The target is a bacterial mobilisation domain-containing protein from Acetobacteraceae.

Target sequence: MPTTYAQRFYIKSSPEEKLCWKQHAKALGHNGIAPLMRQLMRESVATGKRGDETRTELQNIQLELSKIGNNINQIAIHANTQRQMEEISEELREITRTRKQISKLVHGMRCNL

Starting binder: DIIKILKDNLKQEKKVVKKAEKKVDKAIKNHDKSIIKIFLPIILPLAYTFKLLLKNIKPAFGGPNKKIEKKLDEMIEEFEELIDEVKEIIKEH

Backbone model:
Amino acid sequence: MPTTYAQRFYIKSSPEEKLCWKQHAKALGHNGIAPLMRQLMRESVATGKRGDETRTELQNIQLELSKIGNNINQIAIHANTQRQMEEISEELREITRTRKQISKLVHGMRCNL
Amino acid sequence: DIIKILKDNLKQEKKVVKKAEKKVDKAIKNHDKSIIKIFLPIILPLAYTFKLLLKNIKPAFGGPNKKIEKKLDEMIEEFEELIDEVKEIIKEH
């Protein structure tokens, strides 16, 4: 008996619904309705029931990236003074640190796909 | 003020990285492949914005600052490699 699933709950369904759910779970490779429901609940919790909340966060991120891209495209950087160059050295180090953060994130994603 | 605009853009880009990192780290901890797949494609435009930023500031560095120009080229190439790596992962999954 798996110790991971010690709690129970009950739901009512029509006979037609139960058969449909059972056939659907089998088609998806699950050995019954319960494993499919656990997967769907985990996905709902992960995306929220508010899958639209996750989608909204993605859309906001994409909008922010679009604005950043547009601003960068409009920047004409002329300044060639040594003082300005000294001032961007820290920014270049920040970009390098951030690239390493992104690379670490990508490797974490790869290992868990 | 061009330097101010550069700093403000970096601040915004770092915020985006942080938001994505929080969600992805949680998904990795929970072994939630569906969330990881949803967020993976966002890395491409994120890496592209850094590459674009470096390319736009590069013309400001000539003459005695060839060392910085070479560093910028190296950094651009590193983002290109990252972009290629992400494209490979997306293609596999």

All structures and binding effects here are predicted by computation, not measured in a laboratory.

## Step 1: I42K/I43R/L52F

The predicted affinity of the I42K/I43R/L52F variant comes out far behind the starting binder, which remains the current lead. Binder Ile42 lies against target Leu58, Ile61 and Gln62, and binder Ile43 against target Val106 and Met109. Their charged replacements leave these partners, binder Phe52 meets target Ile68 and Ile72, and the pose shifts. Placing charges on a largely nonpolar surface is a likely cost.

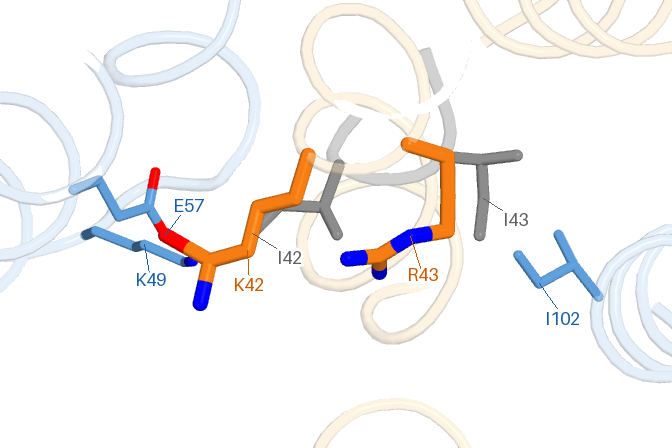
I42K/I43R with target Lys49, Glu57 and Ile102, the old binder overlaid on the new pose (old side chains gray, new orange, target blue). Here and below, any dashes link polar atoms that lie close in one sampled model; the text goes by what most predictions agree on, which may be fewer bonds.

## Step 2: I57V/M75E/E78D

If you make I57V/M75E/E78D, predicted binding stays put, and so does the current lead. Binder position 75 trades nonpolar contact with target Leu92 and Ile95 for a hydrogen bond to target Thr96 and a salt bridge to target Arg99, perhaps an even exchange. Binder Asp78 retains the bridge to that arginine, and position 57 stays marginal.

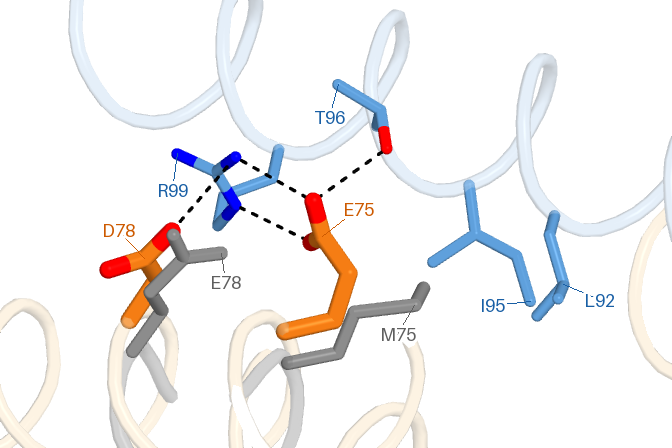
M75E/E78D with target Leu92, Ile95, Thr96 and Arg99.

## Step 3: I35A/L52N/M75E

Should I35A/L52N/M75E be made, recognition of the target is expected to continue unaltered, so the variant is set aside. Binder Glu75 repeats its polar exchange, and position 35 has no lasting contact to lose. Binder Asn52 only grazes target Ile72, where leucine made fuller contact, suggesting that this leucine is dispensable.

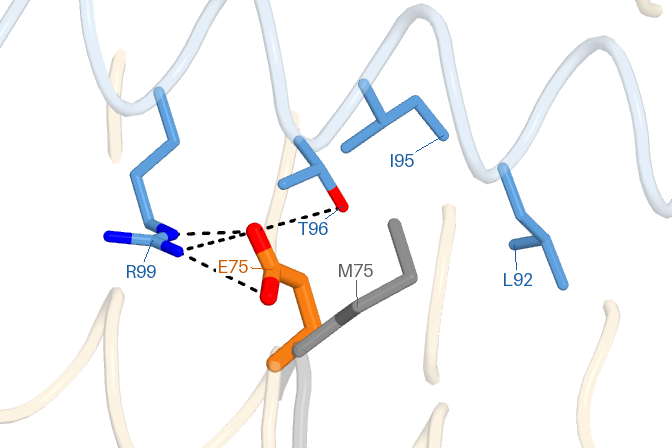
M75E with target Leu92, Ile95, Thr96 and Arg99.

## Step 4: I28L/L53K

The predicted effect of I28L/L53K on affinity is strongly detrimental, and the pair is dropped. In the current lead, Ile28 touches target Gly108 and Asn112, while binder Leu53 touches target Ile72. The variant cannot be placed reliably, so its contacts offer no explanation, though lysine plausibly suits that isoleucine poorly.

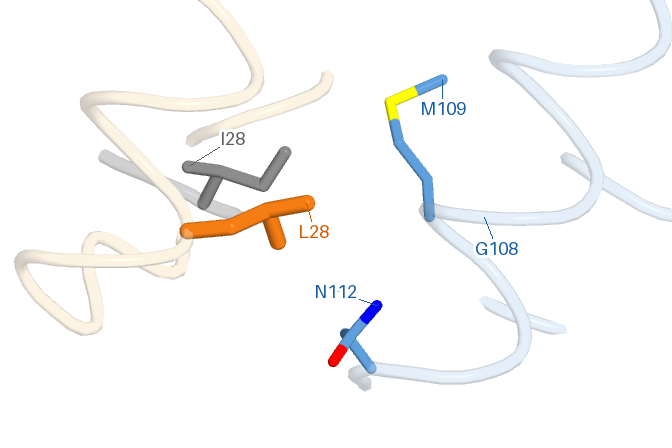
I28L with target Gly108, Met109 and Asn112.

## Step 5: I2L/F61Y

With I2L/F61Y, the modelled association seems to improve, and this variant becomes the current lead. Binder position 2 moves from target Ile77 to Ile75, Ala79 and Gln84. Binder position 61 keeps target Ile88 and exchanges Met85 for Gln84. Leucine may fit better, and tyrosine's hydroxyl may suit the partly polar loop, but neither mutation is tested alone.

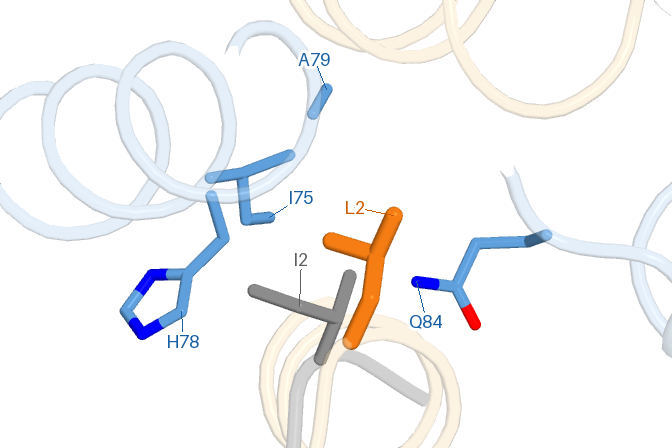
I2L with target Ile75, His78, Ala79 and Gln84, the old binder overlaid on the new pose.

## Step 6: I3R/L10V

Set against the current lead, I3R/L10V comes out behind in predicted affinity and is discarded. Binder Arg3 gains a salt bridge to target Glu91 and a hydrogen bond to the target's Glu87 backbone. The shorter binder Val10 keeps target Ile95 but loses Glu91. Lost packing may outweigh the new polar bonds.

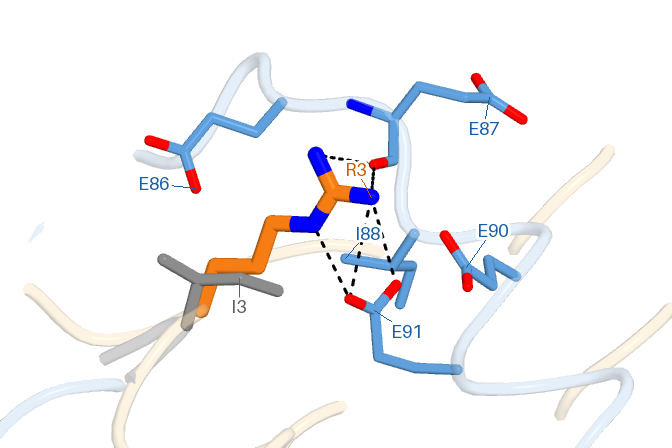
I3R with target Glu86, Glu87, Ile88, Glu90 and Glu91.

## Step 7: D1Y/N9I/L53M

If you make D1Y/N9I/L53M, computed binding stays level, and the current lead stands. Replacing binder Asp1 removes a like charge near target Glu86. Binder Ile9 adds target Asn71 and Ile72, while binder Met53 trades target Ile75 for Ile95. Losses elsewhere, including binder Val17 against target Thr98, may cancel the gains.

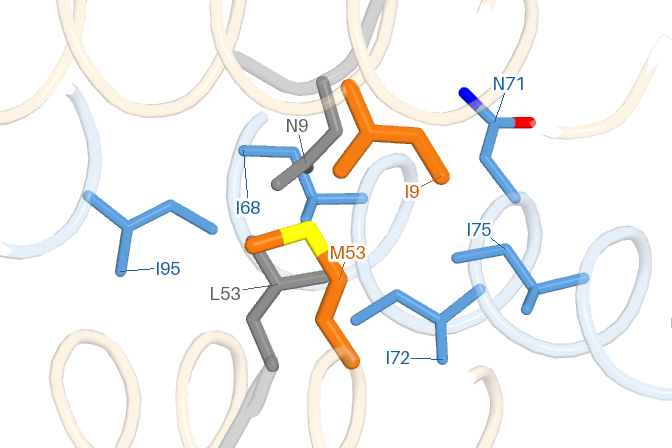
N9I/L53M with target Ile68, Asn71, Ile72, Ile75 and Ile95.

## Step 8: Y61F/E78D

Should Y61F/E78D be made, recognition is predicted to deteriorate, so neither mutation is kept. Binder position 61 exchanges target Gln84 for Ala79, and the shorter binder Asp78 loses the salt bridge to target Arg99. The tolerance of E78D in step 2 hints that tyrosine matters, but the bridge survives there, so either mutation could be responsible.

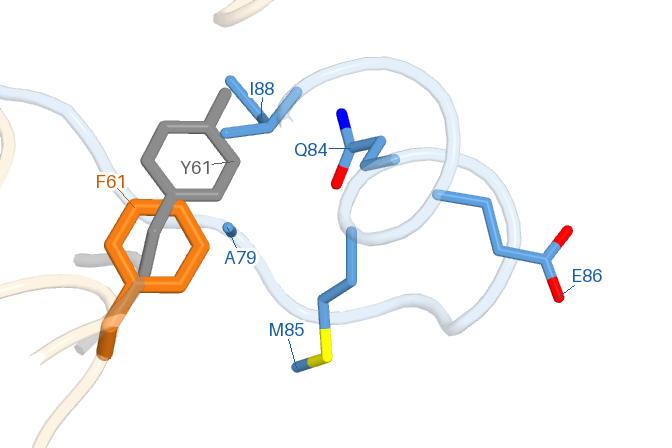
Y61F with target Ala79, Gln84, Met85, Glu86 and Ile88.

## Step 9: K19R/I35V/G63N

From K19R/I35V/G63N, no effect on affinity is expected, and the current lead is unchanged. Binder position 19 switches its salt bridge from target Glu64 to Glu57, plausibly an equivalent pairing. Binder Val35 loses touch with target Ala46, and binder position 63 stays out of the interface.

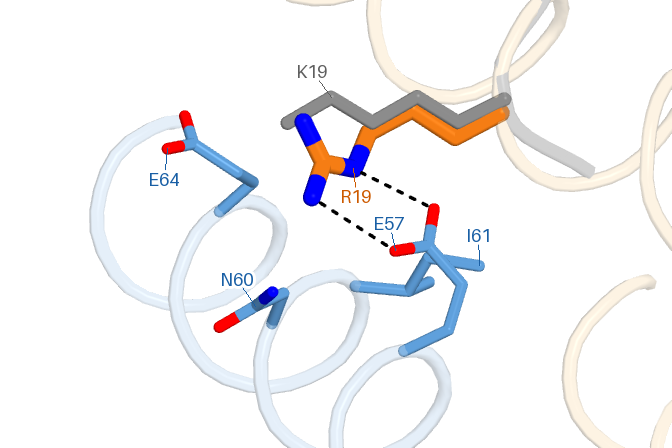
K19R with target Glu57, Asn60, Ile61 and Glu64.

## Step 10: K7R/Q12L/K23Q

With K7R/Q12L/K23Q, predicted association improves, and all three mutations enter the current lead. Where binder Gln12 touches only target Ile68, leucine also reaches target Glu64 and Lys67, whose carbon stems can offer nonpolar surface. Binder Arg7 keeps the bridge to target Glu91, binder Gln23 stays against target Glu57, and binder Asn9 gains a hydrogen bond to target Asn71. Broader packing may contribute, though no mutation is isolated.

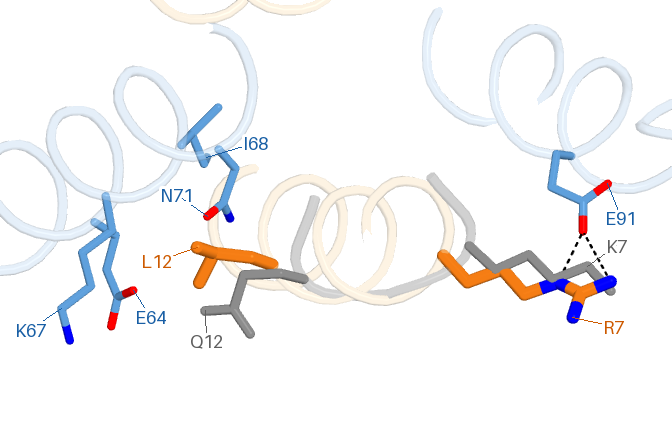
Q12L/K7R with target Glu64, Lys67, Ile68, Asn71 and Glu91.

## Step 11: I3R/T49I/P59A

The computed affinity of I3R/T49I/P59A falls far behind the current lead, which stays. Binder Arg3 again bridges to target Glu91, but isoleucine's packing against target Glu86 and Glu91 disappears. Binder position 49 trades target Ile72 for Leu65, and binder Ala59 makes no lasting contact. Both variants containing I3R lose ground, which casts suspicion on it without proving the case.

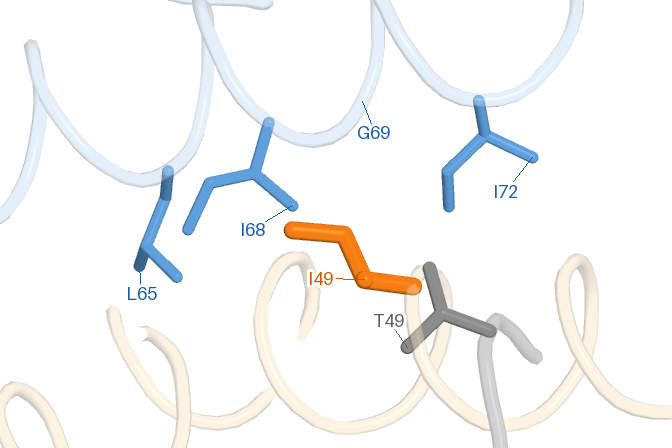
T49I with target Leu65, Ile68, Gly69 and Ile72.

## Step 12: Y61R/E78D/F79L

If you make Y61R/E78D/F79L, predicted binding goes down sharply, and the variant is dropped. Binder Arg61 abandons target Gln84 and Ile88, while binder Leu79 loses target Ile95. Binder Asp78 still bridges to target Arg99, so removal of the aromatic rings is the likelier cause.

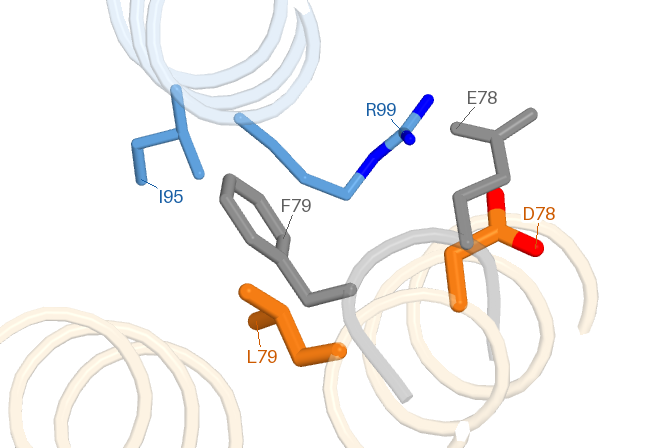
E78D/F79L with target Ile95 and Arg99.

## Step 13: E13L/K33A/E85L

Should E13L/K33A/E85L be made, recognition is expected to deteriorate, so the current lead stays. Binder Leu13 simply retains target Ile68. Binder Ala33 scarcely reaches target Leu113, and binder Leu85 forfeits the salt bridge to target Arg110 and most contact with target Val106. Long, charged side chains may suit this end of the target better.

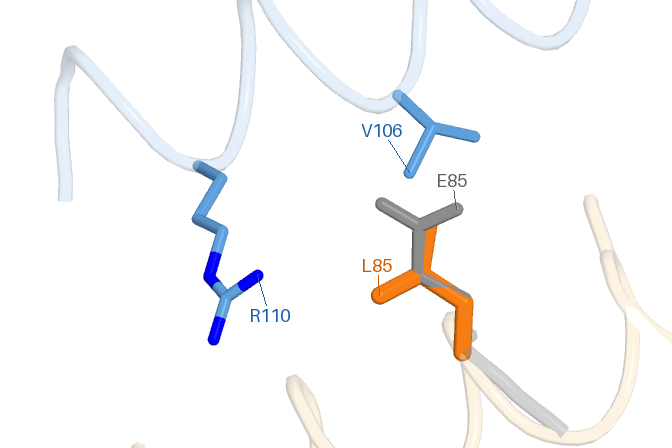
E85L with target Val106 and Arg110.

## Step 14: P64V/H93N

For P64V/H93N, the expected effect on affinity is negligible, and neither mutation is adopted. Binder position 64 still rests against target Met85, and binder position 93 against target Leu113. These loop positions appear to accept different side chains while keeping their partners.

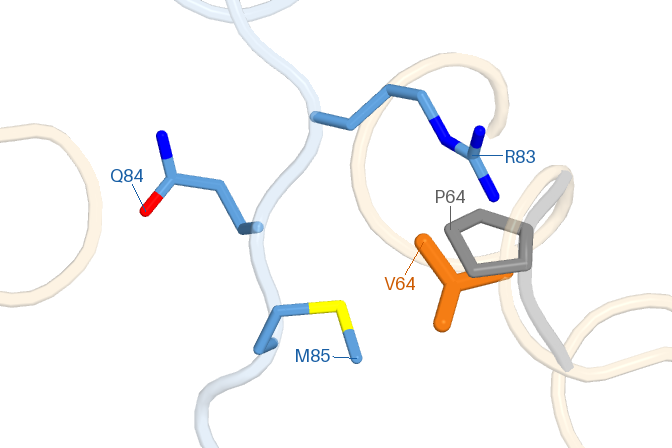
P64V with target Arg83, Gln84 and Met85.

## Step 15: F39W/M75E

With F39W/M75E, modelled association seems to deteriorate, and the pair is discarded. Binder position 39 keeps target Leu58 and Ile61 but trades Thr54 for Glu57. Binder Glu75 again swaps nonpolar contacts for polar ones. Since M75E appears in neutral variants in steps 2 and 3, the bulkier tryptophan is the stronger suspect.

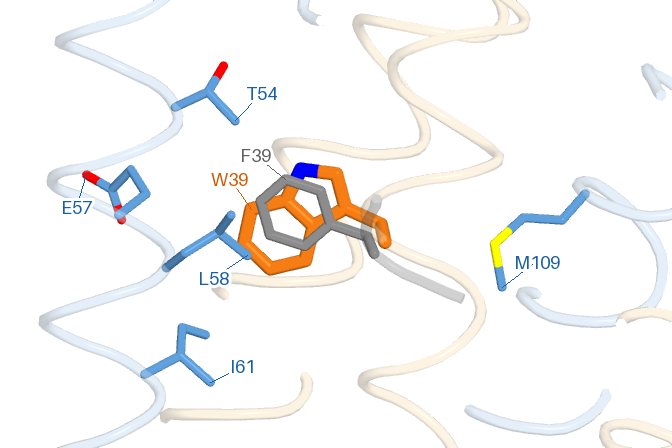
F39W with target Thr54, Glu57, Leu58, Ile61 and Met109.

## Step 16: I28L/F39D/L40V

The predicted affinity of I28L/F39D/L40V comes out behind the current lead, which is retained. Binder Leu28 and Val40 keep their predecessors' partners, but Asp39 leaves target Thr54, Leu58 and Ile61. A small, charged side chain probably cannot replace phenylalanine on this mostly nonpolar patch.

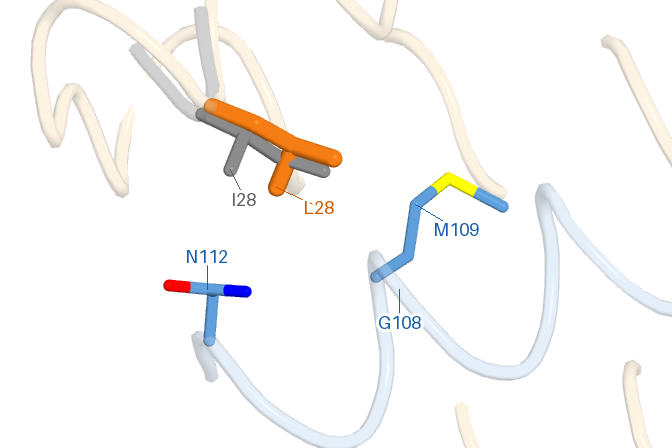
I28L with target Gly108, Met109 and Asn112.

## Step 17: L6F/D25W

If you make L6F/D25W, computed binding stays put, and the pair is not carried forward. Binder Phe6 adds target Ile88 and Ile95, while binder Trp25 spreads over target Lys104, Leu105 and Gly108. The binder's second helix, however, loses contacts with target Leu58, Ile61 and Ile102, possibly offsetting the larger rings.

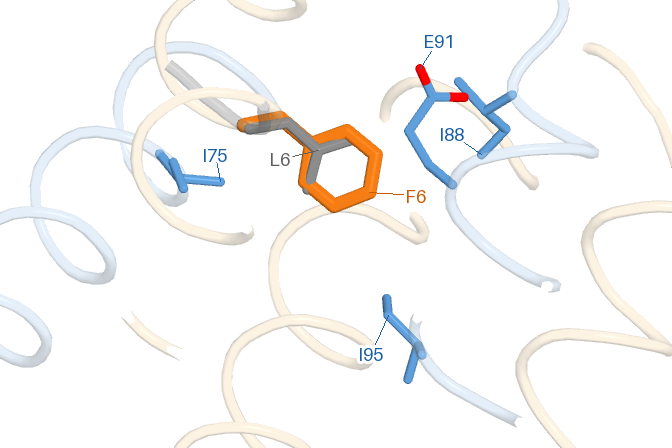
L6F with target Ile75, Ile88, Glu91 and Ile95.

## Step 18: N30I/I68M

Should N30I/I68M be made, predicted recognition continues unaltered, leaving the current lead in place. Binder position 30 stays clear of the target. Binder Met68 settles against target Ile88 and Leu92, which isoleucine only brushes, but losses such as binder Pro64 against target Met85 may balance this.

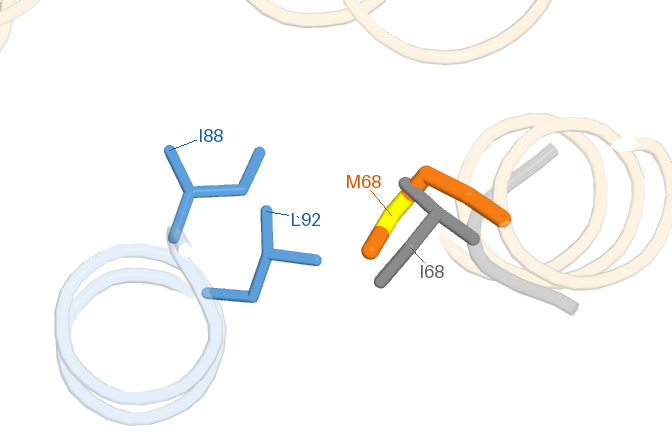
I68M with target Ile88 and Leu92.

## What the target wants from a binder

The best design comes from step 10 and carries I2L/K7R/Q12L/K23Q/F61Y. Its predicted binding is far better than the starting binder's.

Final sequence: DLIKILRDNLKLEKKVVKKAEKQVDKAIKNHDKSIIKIFLPIILPLAYTFKLLLKNIKPAYGGPNKKIEKKLDEMIEEFEELIDEVKEIIKEH

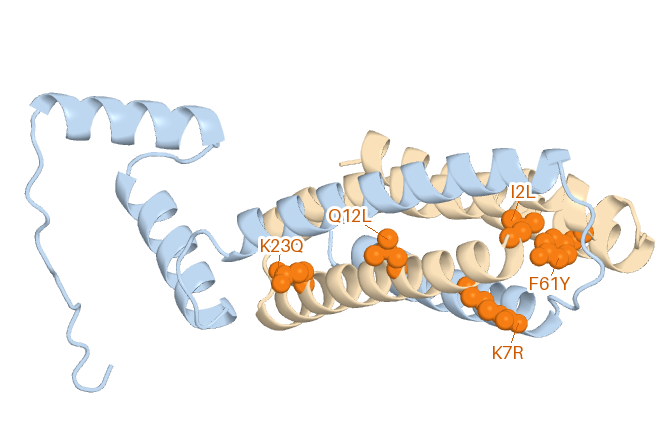
The final complex, with the target pale blue, the binder pale orange and side chains that differ from the start as orange spheres.

The predictions favor a long nonpolar face against the target's helices. Binder Phe39 and Ile42 cover the region around target Leu58, binder Ile43 meets target Met109, binder Leu53 meets target Ile72 and Ile75, and binder Leu10, Phe50 and Phe79 gather around target Ile95. The favored combinations also put binder Leu2 and Tyr61 beside target Gln84, and binder Leu12 beside target Ile68.

Alongside this face, the models favor complementary charges: a basic side chain at binder position 7 for target Glu91, and glutamates at binder positions 78 and 85 for target Arg99 and Arg110.

Although the mutations are judged only in combination, the predictions argue against charge at binder positions 3, 39, 42, 43, 53 and 61, tryptophan at 39, and smaller side chains at 10 and 79. They favor preserving the existing packing, since an added contact often brings no net gain when others are lost.